The binder covers a helical surface on a histidine kinase from Cyanobacteriota, possibly a single domain of the full protein. Leucine, isoleucine, valine and alanine make up much of this surface, with serine and threonine set among them and charged side chains nearby. The binder, a 66-residue minibinder, lays its first and third helices against it.

Target sequence: MSTTVDNFTKKLHDNLEAVEDRVKSLRDSLQSVPKKTQEEIQSKLDEAKATLNSKKHEFDEYRAKLKTQFEEKESELKSDVEEWKSSRKVKKLEHRAEKAEDYATTAIALSIATIEEAEEATLTAIAARLDAETASKT

Starting binder sequence: SPSAEELEREVDRAMVERFSGAVELIARVFGVDPEITREMLEELERSVETGEPLEAFLRALRRIFQ

Predicted structure:
């Protein structure tokens, strides 16, 4: 019974739950749109844009990091790795575990970033439609 | 003015485009079988018609992380 494995499993579960919570939040927000005024929709869009602007560097880093991790994995598959003595095999297994944990953390961050980008895109479309309806009434 | 159906489809398509990019990248990093990745991407594309792109995204992520 490994404390390290138990901690990793709990961390992964908590991280996936955070993604699910963010999806639920977006779903609730979209379902409430028909009850909101144009001014309220614009306010939510401004908030979404401010969030993306404040985190833009982080989100770009998550994408770049995950792409680099994919390239490293692909390079490892193309390289022949000679067998090593027992102690080197243990270090190799520890390295793989650390990389898997890093992949999961980065993938969760990208998933949340993607949901936030989707929220901004949907609010932009809704705001644009409301602006067009207002213009057609003048 | 555009119909509510047109707006809903536009919103769902915008979401699916972003979700598909993320799912493809994450699935490749996790070593998901290319056939299974293609299946998840096809399910995301179909979700525009069903109006359930958020659910399709969650199903894809759960499948990757299992």
């Amino acid at each position: 019974m490994s404390t390290t494995v138990d901690n990793f499993t709990k961390k992964l579960h908590d991280n996936l739950e955070a993604v699910e919570d963010r999806v639920k939040s977006l779903r609730d927000s979209l379902q409430s749109v028909p009850k909101k005024t144009q001014e309220e929709i614009q306010s939510k869009l401004d908030e979404a844009k401010a969030t993306l602007n404040s985190k833009k560097h982080e989100f770009d880093e998550y994408r770049a990091k995950l792409k680099t991790q994919f390239e490293e994995k692909e390079s490892e598959l193309k390289s022949d790795v000679e067998e090593w003595k027992s102690s080197r095999k243990v270090k190799k297994l520890e390295h793989r575990a650390e990389k898997a944990e890093d992949y999961a953390t980065t993938a969760i961050a990208l998933s949340i970033a993607t949901i936030e980008e989707a929220e901004e895109a949907t609010l932009t479309a809704i705001a644009a439609r409301l602006d067009a309806e207002t213009a057609s009434k003048t | 003015s555009p119909s509510a159906e047109e707006l809903e489809r536009e919103v769902d398509r915008a979401m699916v485009e972003r979700f598909s990019g993320a799912v493809e990248l994450i699935a490749r990093v996790f070593g998901v079988d290319p056939e299974i990745t293609r299946e998840m991407l096809e399910e995301l594309e179909r979700s525009v018609e069903t109006g359930e792109p958020l659910e399709a995204f969650l199903r894809a992520l759960r499948r990757i992380f299992q």

All structures and outcomes here are predictions of the interface, and none has been tested by experiment. Each mutant is built on, and compared with, the best design so far, called the parent. Mutations are always in the binder.

## Mutant 1: Phe57Leu

Phe57, on the binder's third helix, rests against the target's Ser111 and Ile115. With leucine in its place, the design ranks far lower, and the model cannot place it on the target reliably. Leucine is also hydrophobic, so the likely problem is shape: it has less reach and surface than the ring. The starting design remains the parent.

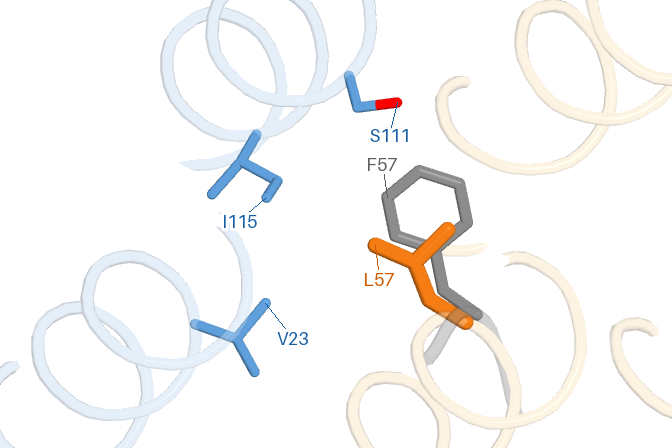
Phe57Leu near target Val23, Ser111 and Ile115, with the old side chain in gray, the new one in orange and target residues in blue. Each close-up shows one of several predicted models, with close polar atoms joined by dashes; the text counts only contacts that most of the models share.

## Mutant 2: Leu7Ile + Met15Leu

On the first helix, Leu7 touches the target's Ile126 and Arg129, while Met15 reaches target Leu30 and Thr122. The pair of mutations is predicted to destabilize the complex and is dropped.

Ile7 keeps only Arg129. Leu15 meets Ala118 and Thr122 but misses Leu30, and binder Leu54 loses target Leu26. A branched leucine may not reach where the long, flexible methionine does, although either mutation could be responsible.

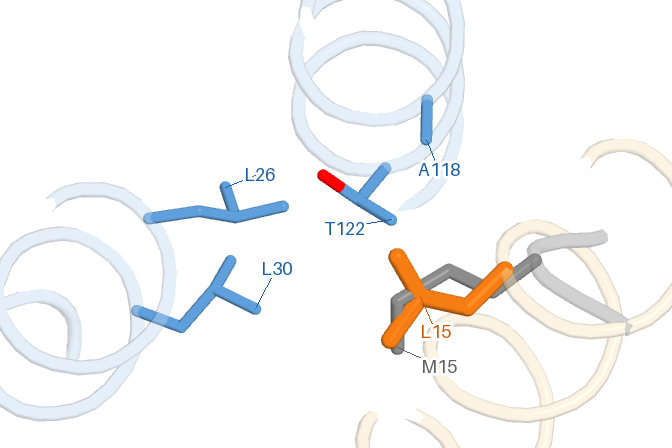
Met15Leu beside target Leu26, Leu30, Ala118 and Thr122.

## Mutant 3: Leu7Phe + Phe57Ser

Leu7, next to target Ile126 and Arg129, becomes aromatic, and Phe57, next to target Ser111 and Ile115, becomes small and polar. By the model, this mutant is much less likely to bind, and the parent stays. No dependable arrangement of the complex emerges. Given mutant 1, losing the ring at 57 could be explanation enough, which leaves the effect of Phe7 unknown.

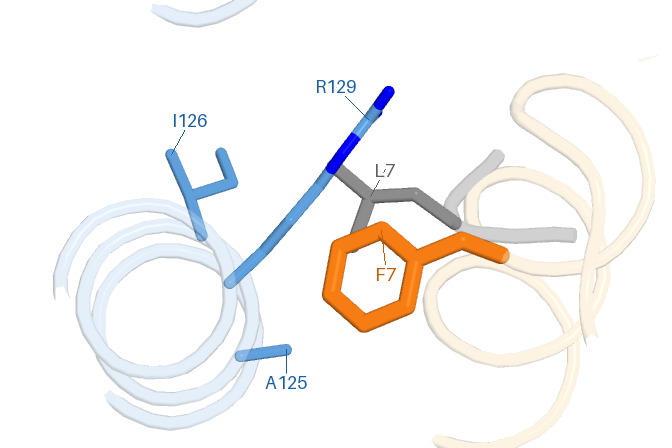
Leu7Phe laid onto the parent's pose, near target Ala125, Ile126 and Arg129.

## Mutant 4: Phe30Tyr + Leu54Ala

Binder Phe30 lies against the target's Tyr103, Ala104 and Ala107, and binder Leu54 against its Val23, Leu26 and Arg27. The design ranks far below the parent, with no trustworthy pose, and neither mutation is kept. Tyrosine may push a hydroxyl into nonpolar surroundings, while alanine strips away most of a hydrophobic side chain. The two effects cannot be separated here.

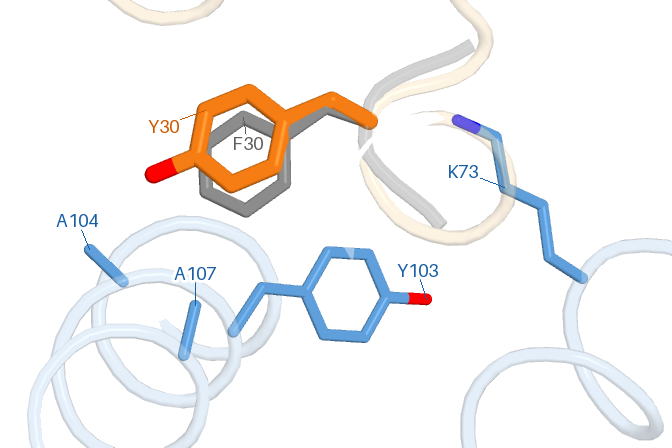
Phe30Tyr overlaid on the parent's pose, with target Lys73, Tyr103, Ala104 and Ala107.

## Mutant 5: Leu25Arg

Binder Leu25 nestles against target Leu66 and Lys67. Arginine here is predicted to destabilize the complex severely, and it is discarded. The binder's position becomes uncertain, so there are no new contacts to read. Plausibly, a long, positively charged side chain fits poorly between a leucine and a lysine of like charge.

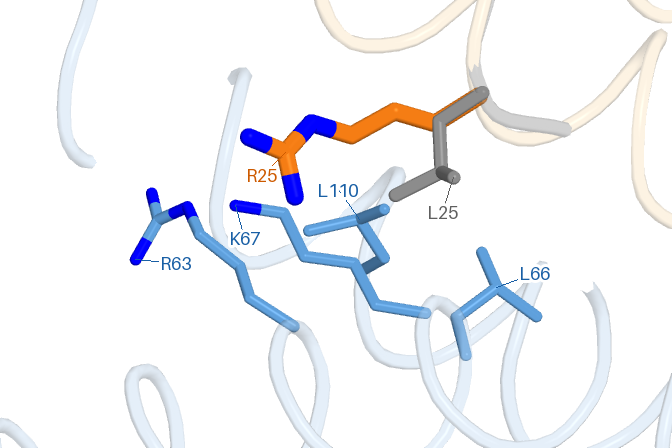
Leu25Arg placed on the parent's pose, among target Arg63, Leu66, Lys67 and Leu110.

## Mutant 6: Ala22Val + Phe57Trp

Both side chains grow: Ala22, which touches target Thr114, and Phe57, which touches target Ser111 and Ile115. The modelled interface deteriorates, so the parent is unchanged.

Val22 adds target Leu110, and Trp57 adds Val19, Val23 and Thr114. Elsewhere, however, binder Arg18 loses Ala118, Phe19 loses Ile115 and Ile26 loses Leu110. The extra bulk, from either mutation or both, may prop the first helix away from the target. Contacts gained at a mutated site can be paid for by its neighbors.

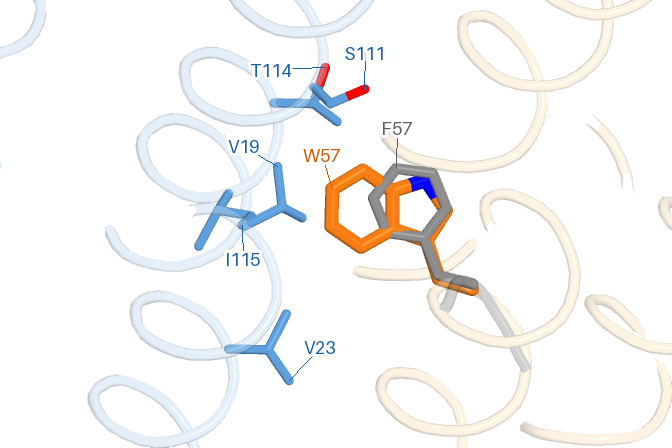
Phe57Trp with target Val19, Val23, Ser111, Thr114 and Ile115.

## Mutant 7: Val11Ala + Arg28Gln

Binder Val11 contacts target Thr122 and Ile126, and binder Arg28 leans on target Phe70. This mutant ranks higher and becomes the parent, carrying both mutations forward.

Ala11 only grazes Thr122, and Gln28 still lies on Phe70. Binder Ala14 now meets target Ala121, while Met15 gives up Thr122. The smaller residue at 11 may let the helix settle closer, and alanine favors helices more than valine does. Glutamine also removes a positive charge near a lysine-rich stretch of the target. Either change could supply the gain.

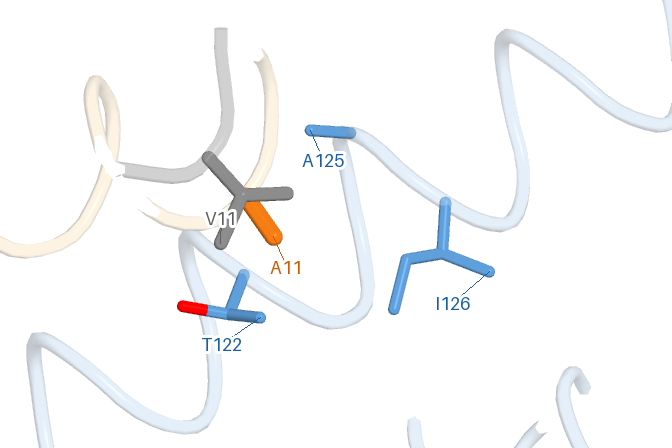
Val11Ala facing target Thr122, Ala125 and Ile126.

## Mutant 8: Leu54Tyr

Binder Leu54 sits on target Val23, Leu26 and the side chain of Arg27. Tyrosine makes binding far less likely by the model, which finds no convincing placement, and the mutation is not retained. A rigid ring tipped with a hydroxyl probably overfills this spot. Together with mutant 4, where alanine came with a second change, this suggests a preference for a medium-sized aliphatic residue.

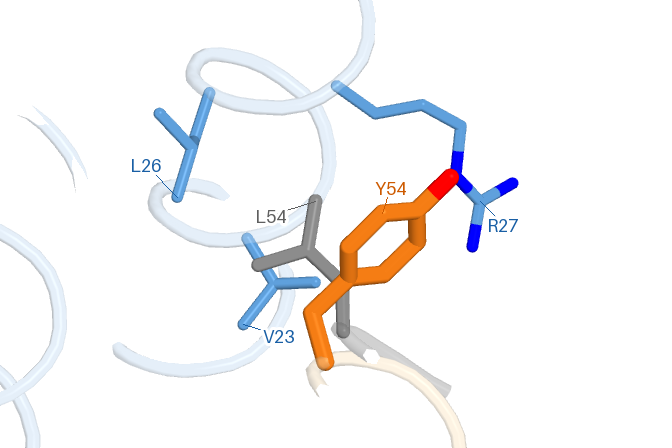
Leu54Tyr beside target Val23, Leu26 and Arg27.

## Mutant 9: Glu6Gln

Glu6, early in the binder's first helix, makes no consistent contact with the target. The ranking is essentially unchanged, and the parent keeps its glutamate. Gln6 makes no lasting contact either, which probably explains why removing the charge matters so little.

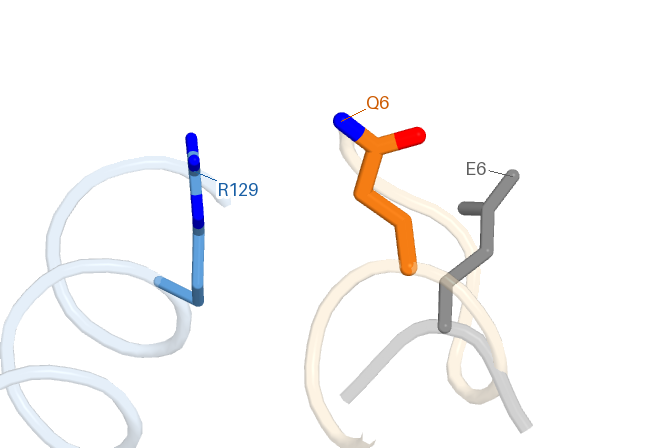
Glu6Gln shown with target Arg129.

## Mutant 10: Glu8Met

Binder Glu8 likewise has no regular partner on the target. With methionine, the modelled interface is about as good as before, and the mutation is left behind. Met8 just brushes target Leu30, apparently burying too little surface to make a difference.

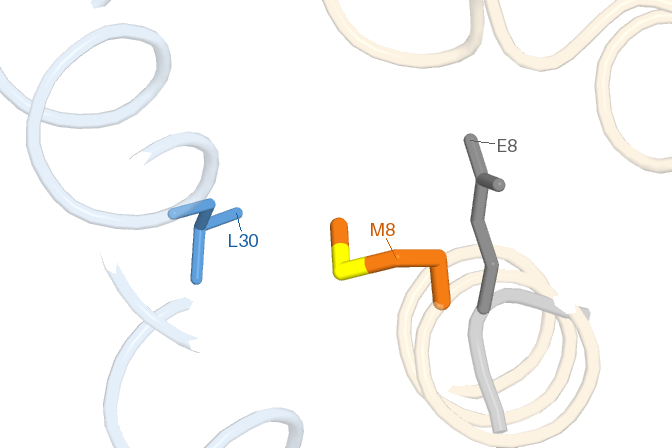
Glu8Met shown with target Leu30.

## Mutant 11: Ala22Thr

The methyl group of binder Ala22 touches target Thr114. Threonine is predicted to stabilize the complex greatly, and this mutant becomes the parent.

Thr22 packs against target Leu110 and Thr114 and forms a hydrogen bond with Thr114. Further away, binder Val29 gains Leu77, Leu58 gains Val19, and Gln66 makes a backbone hydrogen bond with Lys85. In exchange, binder Arg18 leaves Glu117, Ile26 leaves Leu110, and Val29 loses its backbone hydrogen bond with Lys73.

Threonine probably suits this site because it offers a methyl to the leucine and a hydroxyl to the threonine. The similarly shaped valine of mutant 6 reaches the same residues without a side-chain hydrogen bond, though its accompanying tryptophan clouds the comparison.

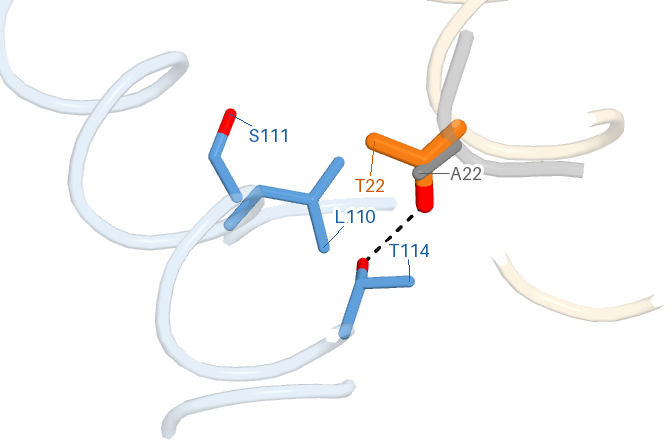
Ala22Thr among target Leu110, Ser111 and Thr114.

## Mutant 12: Arg18Ile

In the parent, binder Arg18 lies against target Ala118. The modelled interface deteriorates sharply with isoleucine, so arginine stays.

Ile18 touches target Glu117 instead. Binder Phe19 loses Ile115, and the Val29 contact with Leu77 and the Gln66 bond with Lys85 disappear. Binder Val29 and Phe30 pick up Tyr103, and Phe57 picks up Thr114, without rescuing the design. Arginine can pack with its carbon chain while keeping a positive charge near Glu117. It has no salt bridge in the parent, however, so the electrostatic explanation is tentative.

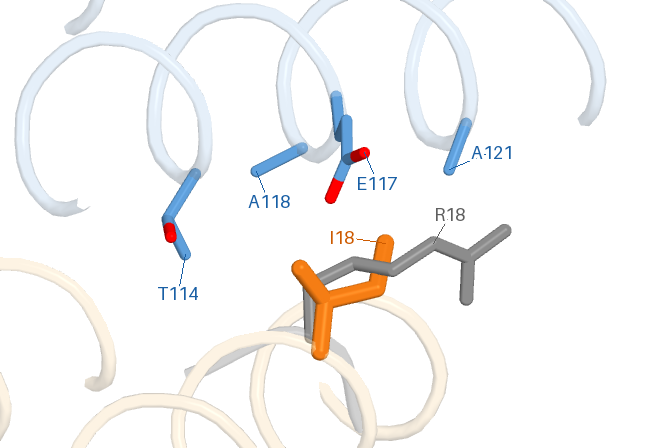
Arg18Ile near target Thr114, Glu117, Ala118 and Ala121.

## Mutant 13: Leu25Tyr

Binder Leu25, still against target Leu66 and Lys67, now becomes aromatic. The mutant ranks much lower and is set aside.

Tyr25 retains only Leu66. Binder Val29 shifts from Leu77 back to Lys73 and Tyr103, Leu58 loses Val19, and Gln66 loses Lys85, while Ser1 finds Glu133. Both arginine and tyrosine fare badly at 25, so charge is unlikely to be the whole story. The site seems to favor a compact, nonpolar side chain.

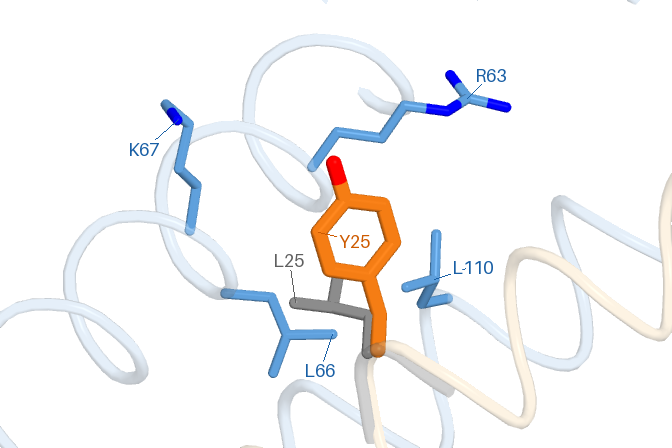
Leu25Tyr among target Arg63, Leu66, Lys67 and Leu110.

## Mutant 14: Ile26Thr

Binder Ile26 covers target Ala107. A threonine here is predicted to destabilize the complex strongly, and the parent stands.

Thr26 makes only glancing contact with target Leu66 and Ala107. The binder's contacts with Leu77, Val19 and Lys85 are lost as Val29 returns to Lys73 and, with Phe30, meets Tyr103. Compare position 22, one helical turn away, where threonine replaces a smaller residue and finds a hydrogen-bond partner. Here it replaces a larger one and finds no such partner on the target, probably leaving a gap.

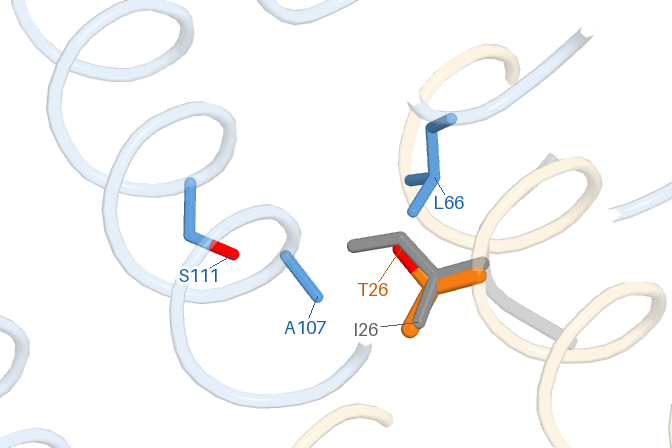
Ile26Thr with target Leu66, Ala107 and Ser111.

## Mutant 15: Phe19Leu

The ring of binder Phe19 spans target Thr114, Ile115 and Ala118. By the model, the leucine mutant is less likely to bind, and it is not carried forward.

Leu19 skims Thr114 and Ala118 and misses Ile115. Binder Met15 loses Leu30, and the contacts with Leu77 and Lys85 go too, though Arg18 regains Glu117 and Val29 regains Lys73. As at position 57, leucine appears too small to stand in for the ring, but the penalty is milder.

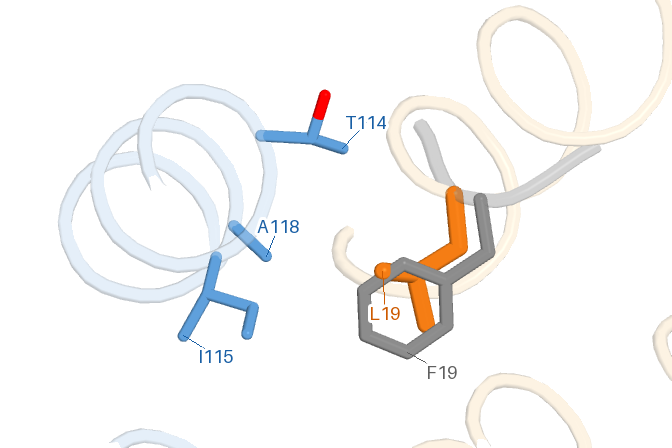
Phe19Leu against target Thr114, Ile115 and Ala118.

## Mutant 16: Met15Phe + Leu25Ala

Binder Met15 bridges target Leu30 and Ala118, and binder Leu25 contacts target Leu66 and Lys67. This combination falls far below the parent in rank and is dropped. The model settles on no credible complex. Phenylalanine may be too rigid for methionine's space, and alanine may leave Leu66 uncovered, but neither change is tested alone.

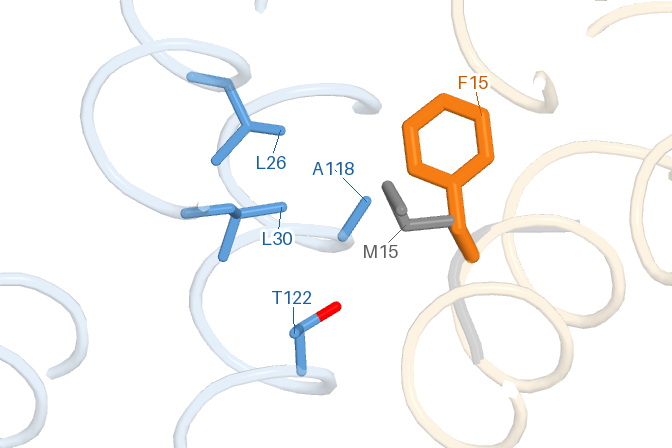
Met15Phe superimposed on the parent's pose, with target Leu26, Leu30, Ala118 and Thr122.

## Mutant 17: Met15Leu + Gln28Arg

Met15, between target Leu30 and Ala118, becomes leucine, and Gln28, on target Phe70, reverts to arginine. The modelled interface deteriorates greatly, and neither mutation is kept.

Arg28 still touches Phe70, but Leu15 holds only Ala118. Binder Val29 trades Leu77 for Lys73, and Gln66 loses Lys85. As in mutant 2, position 15 loses Leu30 and binder Leu54 loses Leu26. The repetition suggests that methionine supports the packing here, although the restored charge at 28 may share the blame.

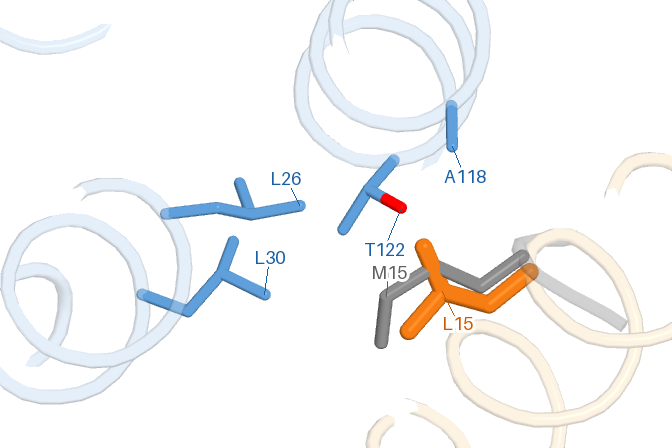
Met15Leu near target Leu26, Leu30, Ala118 and Thr122.

## The resulting design

The best design is mutant 11, which carries Val11Ala + Ala22Thr + Arg28Gln. It ranks far higher than the start, and its interface is predicted with confidence.

Final binder sequence: SPSAEELEREADRAMVERFSGTVELIAQVFGVDPEITREMLEELERSVETGEPLEAFLRALRRIFQ

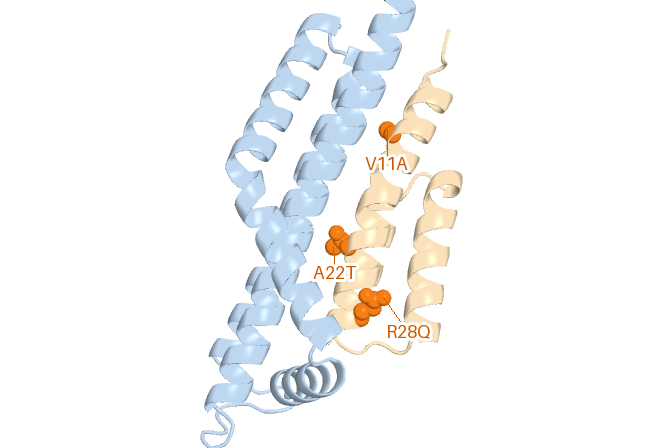
The whole final complex, with the target in pale blue, the binder in pale orange and the side chains that differ from the start as orange spheres.

The predictions favor a binder whose hydrophobic side chains match this surface closely in size. Phenylalanines at binder positions 19 and 57 cover target Ile115 and its neighbors. Compact aliphatic residues suit position 25 against Leu66, 26 against Ala107 and 54 against Val23 and Leu26. A flexible methionine at 15 reaches target Leu30, though the evidence for it comes only from paired mutations.

Polar groups are favored where the target can accommodate them. The clearest case is binder Thr22, hydrogen-bonded to target Thr114, and arginine is preferred to isoleucine at 18, near target Glu117. Ala11 and Gln28 are supported as a pair. The modelled salt bridges from binder Glu10, Glu55 and Arg62 to target Arg129, Arg27 and Glu20 are not probed by any mutant, and the changes tried at positions 6 and 8 matter little.

The predictions argue against shrinking the rings at 19 and 57, putting large polar side chains at 25 or 54, and placing a small polar residue at 26. They also caution against added bulk that wins local contacts while loosening the packing around it.